A helical minibinder against an elongation factor Tu-type domain

The target was an elongation factor Tu-type domain-containing protein from Thermococcaceae. The site ran from the hydrophobic face of its N-terminal helix, past a cluster of basic residues, onto a surface of strands and loops with exposed aromatic and methionine side chains.

Target sequence: MVMGIVRSLRKMLRAKKRRVIGVVKIEKVIRMKDREAILGRVEKGVVRVGAILGRGRVILIKKYREEIEFAMAGEDVFLVVEGTVGKLKGDKVEVIRPRSPIL

Starting binder sequence: PRPGETPAQYRERLLREALIRLLRLMIRTQRQLIGRARAHYPKQLREIKRTSKGGGEEARRVKAATDAFNAYAADETETLRKYIKFLRQALAA

The 93-residue binder laid two helices along this site. One end met target V2, I5, L9 and M12, the middle passed target K16, R19 and R97, and the other end covered target V46, F70 and M72. All structures and binding outcomes here were computed, and none has experimental support. Each mutant was made from, and compared with, the best design up to that point, the incumbent. Substitutions always refer to the binder.

The first mutant was A64Q, in the second helix, where alanine only grazed target A73. Predicted affinity turned out higher. Glutamine settled against A73, probably because its longer side chain spanned a gap that the methyl group could not, although binder A68 and F69 eased away from target G45 and M72. A64Q was carried forward.

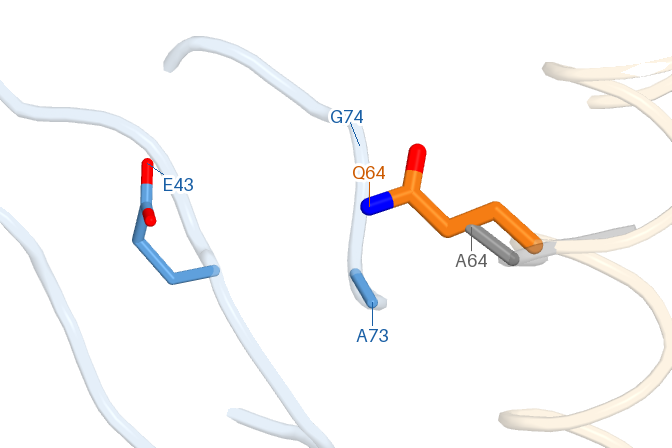
A64Q beside target E43, A73 and G74, with the old side chain gray, the new one orange and target residues blue. Only one of the repeated predictions is pictured each time, with dashes for its possible hydrogen bonds; the discussion ignores those that don't recur across predictions.

Next came L19A, M26Q, A37E and Q89V together. L19 had rested on target I5 and V6, M26 on target L9, L13 and I102, A37 on target F70, and Q89 on target I5. The set made modelled binding far weaker, and the binder could no longer be placed reliably. Trimming a leucine while putting polar groups against hydrophobic surfaces was a plausible cause, though no single substitution could be blamed.

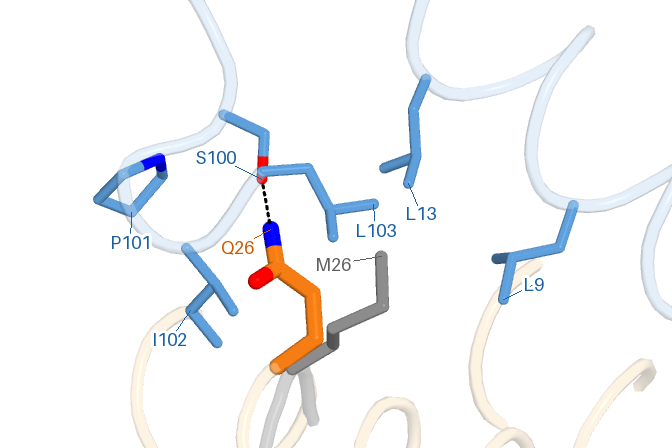
M26Q with target L9, L13, I102 and L103.

Another mutant combined E12G, A65L, F69W and A93G. E12 had hydrogen-bonded to the backbone of target V2, while the other three brushed target A73, M72 and V2, respectively. There was reason to expect weaker binding. L65 and W69 both reached target M72, but G12 kept no steady contact, and binder H40, Q44 and E47 lost polar links to target E75, A73 and K63. The added bulk may have displaced that end of the first helix.

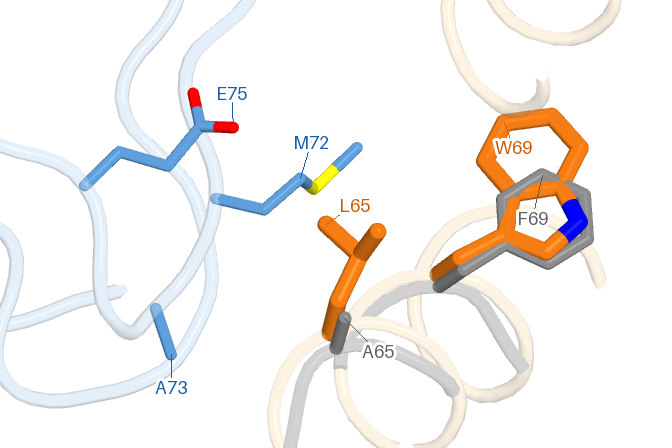
A65L and F69W near target M72, A73 and E75.

L22K, Q44L, D75N and A90K followed. L22 had lain against target I102 and L103, Q44 had hydrogen-bonded to the target A73 backbone, D75 had paired with target R19 and R97, and A90 had skimmed target I5. With these applied, predicted binding was reduced. L44 reached target M72 and K90 leaned on I5, but the backbone bond and the aspartate's salt bridges disappeared, which the new packing apparently did not repay.

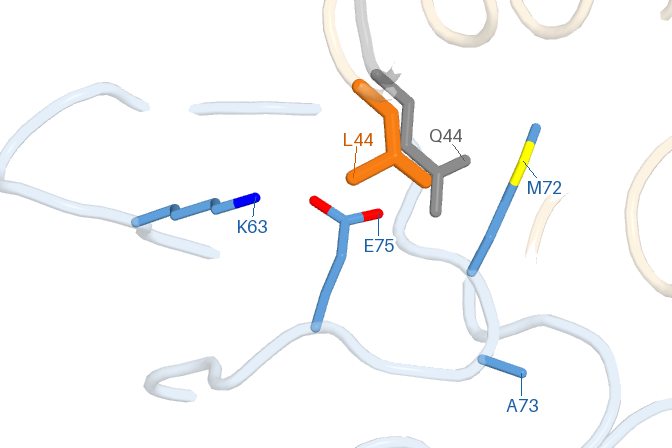
Q44L among target K63, M72, A73 and E75.

F86E replaced a second-helix ring nestled among target I5, S8, L9 and M12. Computed affinity came out far lower. Glutamate offered only a hydrogen bond to S8, and the first helix's contacts with the target's N-terminal end rearranged. The likely cost was exchanging a broad nonpolar surface for a charge poorly solvated in that setting.

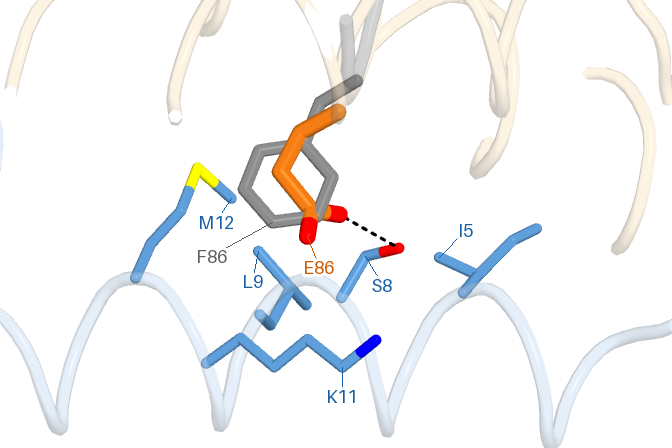
F86E against target I5, S8, L9 and M12.

L19M, L22V, A68H and D75Y were then tried together. The leucines had covered target I5, V6, I102 and L103, A68 had touched target M72, and D75 had bridged to target R19 and R97. The combination made predicted binding much weaker. No trustworthy arrangement of the complex emerged, so there were no new contacts from which to read a cause.

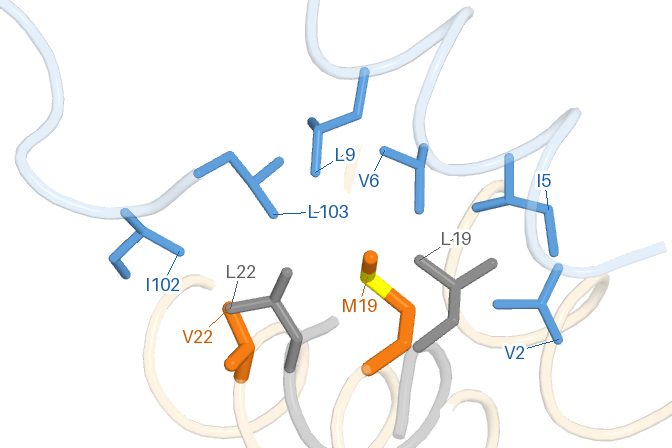
L19M and L22V with target I5, V6, I102 and L103.

A37F enlarged a first-helix alanine that sat against target F70. Binding was expected to be neither stronger nor weaker, and the incumbent stayed. The ring reached target V46 and M72 as well as F70, but binder Q44 lost its bond to the target A73 backbone and binder Y72 came off M72. Gains and losses seemingly cancelled.

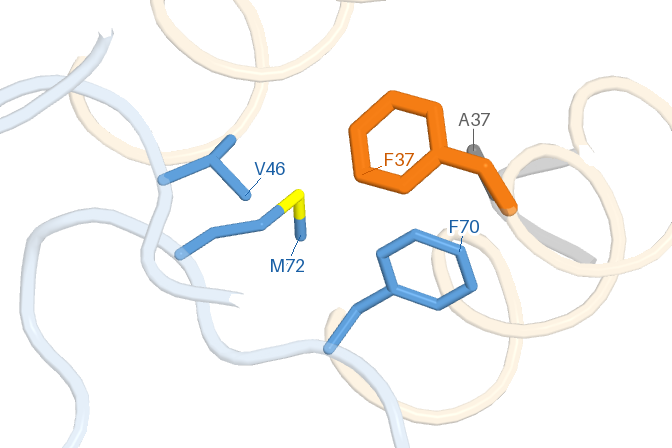
A37F with target V46, F70 and M72.

E58R reversed the charge of a second-helix residue that had no lasting contact with the target. With it applied, modelled binding was maintained. Arginine found no partner either, which suggested that the position lay too far from the interface for its charge to matter.

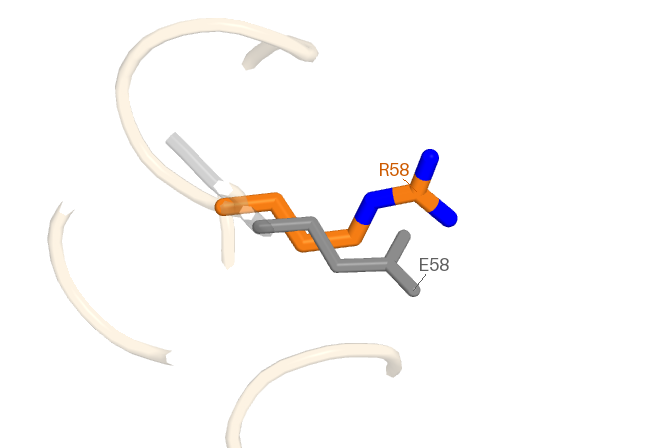
E58R, with no target residue near enough to draw.

M26L exchanged the methionine lying on target L9, L13 and I102 for a branched side chain. Predicted affinity turned out essentially unchanged. Leucine kept L9 and I102 while giving up L13, so a hydrophobic residue of similar size appeared sufficient.

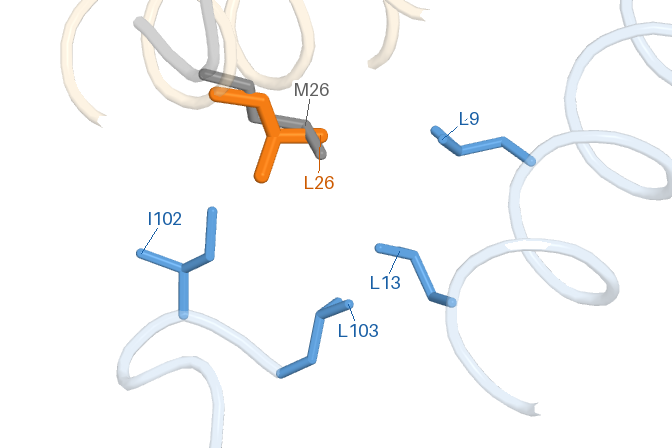
M26L beside target L9, L13, I102 and L103.

The next mutant carried L22I, E47D, E76D and K82R. L22 had contacted target I102 and L103, E47 had paired with target K63 and hydrogen-bonded to target Y64, E76 had paired with target R97, and K82 had rested on target M12. Together they made computed binding weaker. R82 kept M12 and D47 kept K63, but the Y64 bond went, and I22 and D76 only grazed their partners. Reach and shape seemed to matter even with every charge preserved.

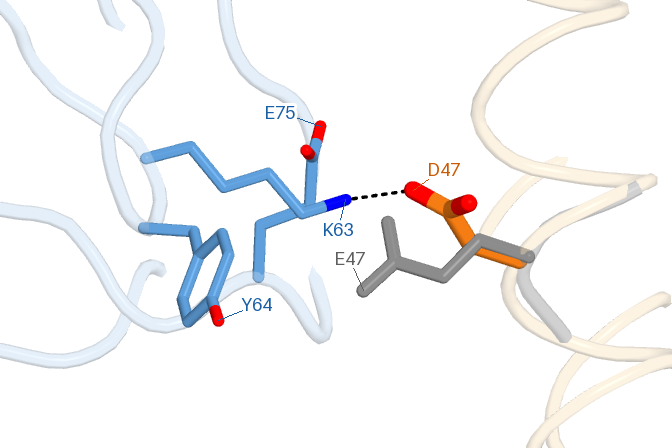
E47D near target K63, Y64 and E75.

T29D, F69K, K82Y and A93L came as a set. T29, F69 and A93 had made glancing contact with target I102, M72 and V2, respectively, and K82 had lain on target M12. There was reason to expect stronger binding. The terminal L93 now packed against target M1, V2 and I5, while Y82 stayed on M12 and D29 and K69 remained peripheral. Binder H40 gained a bond to the target F70 backbone, and binder D75 lost target R97. Covering the hydrophobic tip of the target helix was an attractive explanation, but A93L was never tested alone. All four joined A64Q in the new incumbent.

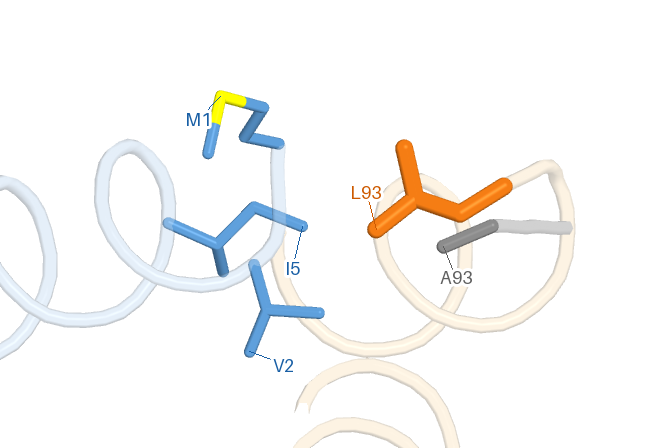
A93L with target M1, V2 and I5.

G35A added a methyl group at a first-helix position with no steady target partner. With this substitution, predicted binding held about level. Alanine generally suits a helix better than glycine, but it did not engage the target either, and it was not kept.

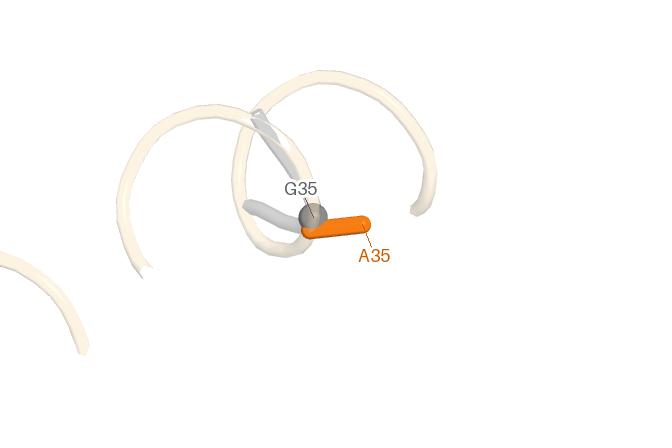
G35A, with no target residue within drawing range.

P42E replaced a proline in the same helix, also clear of the target. Modelled affinity turned out about the same, leaving the incumbent in place. Glutamate made no steady contact. Packing around target M72 shuffled and binder D75 regained target R97, apparently to no net effect.

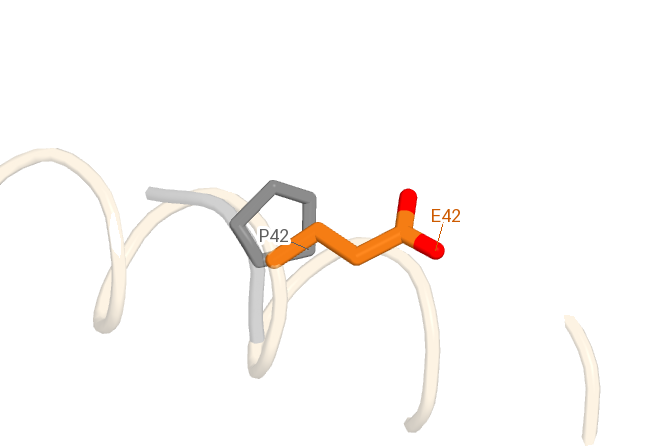
P42E, with no target residue close enough to appear.

T79D altered a second-helix threonine that both touched and hydrogen-bonded to target K16. It made predicted binding weaker. Yet aspartate formed salt bridges with target K16, R19 and R97 and touched target M12. Meanwhile binder E78 lost its bridge to K16, binder Y83 left target L13, and binder H40 lost the target F70 backbone. Perhaps another carboxylate in an already acidic stretch competed with its neighbors and shifted the binder's seating.

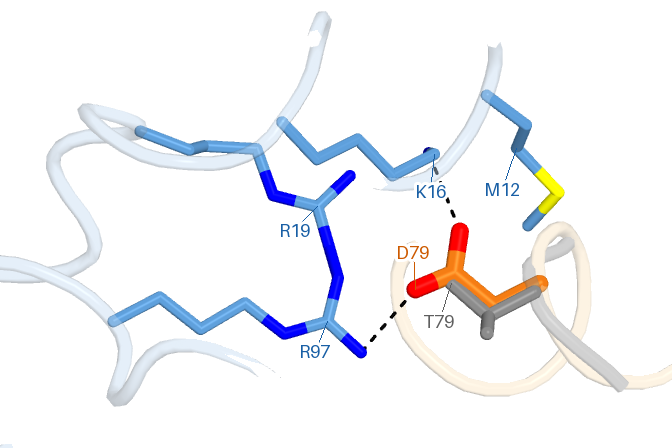
T79D among target M12, K16, R19 and R97.

E78D shortened the adjacent glutamate, which had paired with target K16 and R19. The expectation was of neither stronger nor weaker binding, and it was not adopted. Aspartate held K16 alone, suggesting that the link from this position to R19 was dispensable.

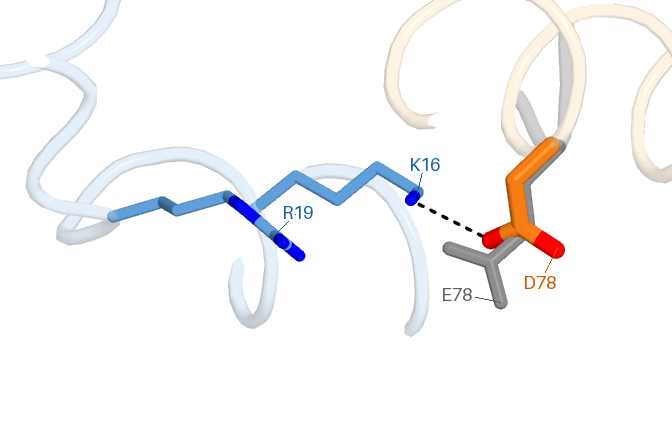
E78D beside target K16 and R19.

L22Y, A68L, E78G and Y83L were combined next. L22 had touched target I102, A68 target G45 and M72, E78 target K16 and R19, and Y83 target L9, M12 and L13. With these applied, computed binding was greatly reduced. Y22 made only faint contacts, L68 kept just M72, G78 had no partner, and L83 kept just M12. Thinner coverage of the target helix and the lost salt bridges may both have contributed.

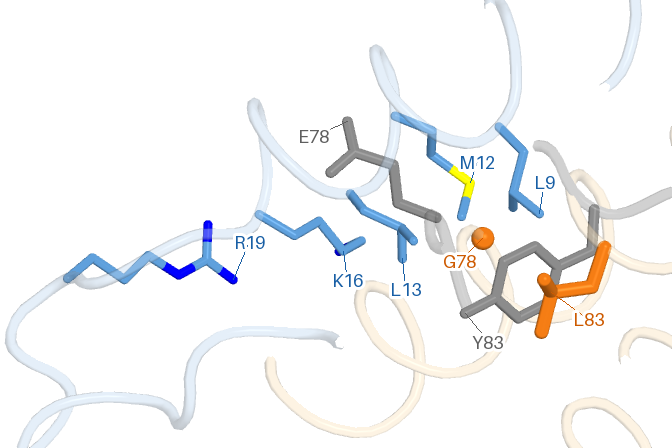
Y83L and E78G with target L9, M12, L13, K16 and R19.

Another set comprised R36K, E76L, F86L and Q89N. R36 had paired with target E69 and lain on target F70, E76 had paired with target R97, F86 had sat among target I5, S8, L9 and M12, and Q89 had touched I5. Predicted affinity turned out far lower. K36 and N89 kept those partners, but L76 lost R97, L86 reached only I5 and L9, and binder L33, A37 and H40 lost contacts with F70. The smaller side chain at 86 and the missing charge at 76 were plausible contributors.

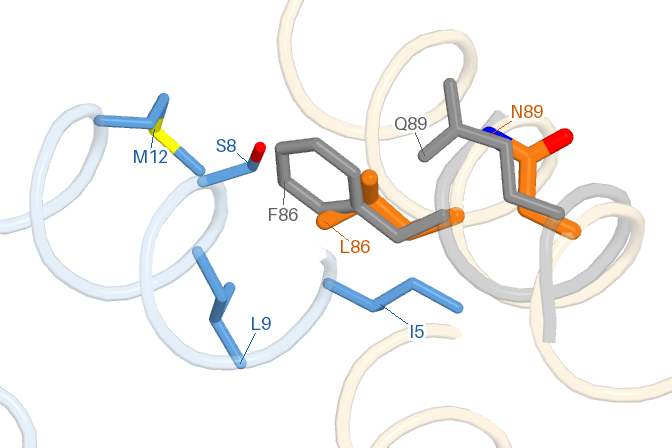
F86L and Q89N against target I5, S8, L9 and M12.

F86P changed only that ring, with its contacts to target I5, S8, L9 and M12. It made modelled binding weaker. Proline touched L9 alone, and binder Y83 slipped off M12. As with glutamate, loss of the ring's broad packing was the likely reason, and proline may also have strained the helix.

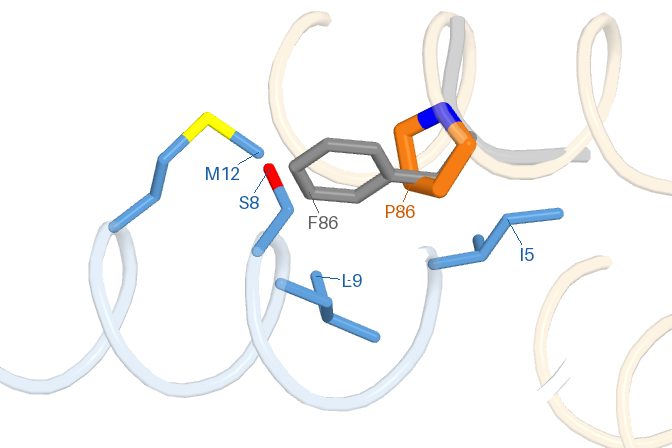
F86P beside target I5, S8, L9 and M12.

R36K, E47D, Y72L and Y82H were tried together. R36 had engaged target E69 and F70, E47 target K63, Y72 target V46 and F70, and Y82 target M12. There was reason to expect much weaker binding. K36 and D47 kept their salt bridges and H82 stayed on M12, while L72 lay on target V46 and M72. Binder positions 33, 36 and 72 all came off F70, binder H40 lost its bond to that residue's backbone, and binder E76 lost target R97. Uncovering F70 probably mattered, though the substitutions' separate shares were unknown.

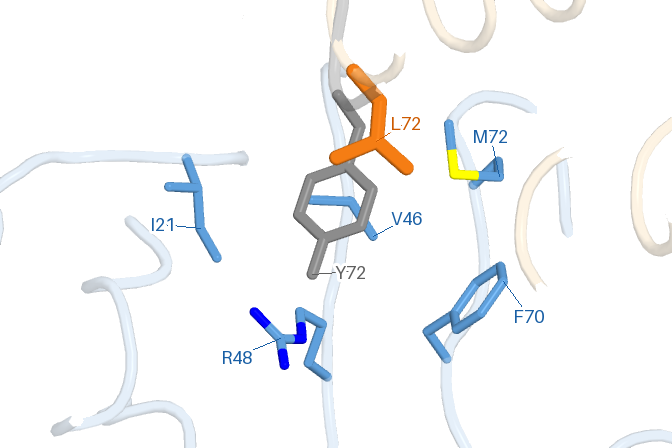
Y72L among target V46, R48, F70 and M72.

The best design overall carried T29D, A64Q, F69K, K82Y and A93L. It was predicted to bind far better than the starting design, with a confidently modelled interface.

Final binder sequence: PRPGETPAQYRERLLREALIRLLRLMIRDQRQLIGRARAHYPKQLREIKRTSKGGGEEARRVKQATDAKNAYAADETETLRYYIKFLRQALAL

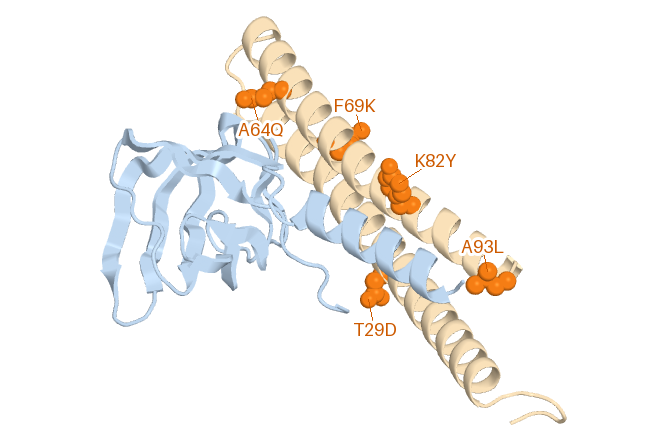
The whole final complex, with the target pale blue, the binder pale orange and side chains that differ from the start as orange spheres.

Along the target's N-terminal helix, the predictions favored broad hydrophobic coverage. The clearest case was phenylalanine at binder position 86, accompanied by L19, Y83 and the terminal L93, with methionine or leucine at 26 and L22 against target I102. Over the strands and loops, they favored keeping target F70 enclosed by binder L33, R36, H40 and Y72, with either alanine or phenylalanine at 37, and a glutamine at 64 long enough to reach target A73. The preferred polar arrangement had binder Q44 bonded to the target backbone, glutamates at 47 and 76 reaching target K63 and R97, acids at 75 and 78 facing target R19 and K16, and a neutral threonine at 79. Apart from positions 26, 37, 64, 78, 79 and 86, these preferences rested on combined substitutions or on contacts alone.

The predictions disfavored giving up the ring at 86 or adding an aspartate at 79. They also went against combinations that shrank the interface aromatics, put polar groups on the hydrophobic contacts of the first helix, or shortened or neutralized the acids at 47, 75 and 76. The substitutions tried away from the target, at 35, 42 and 58, offered no predicted gain.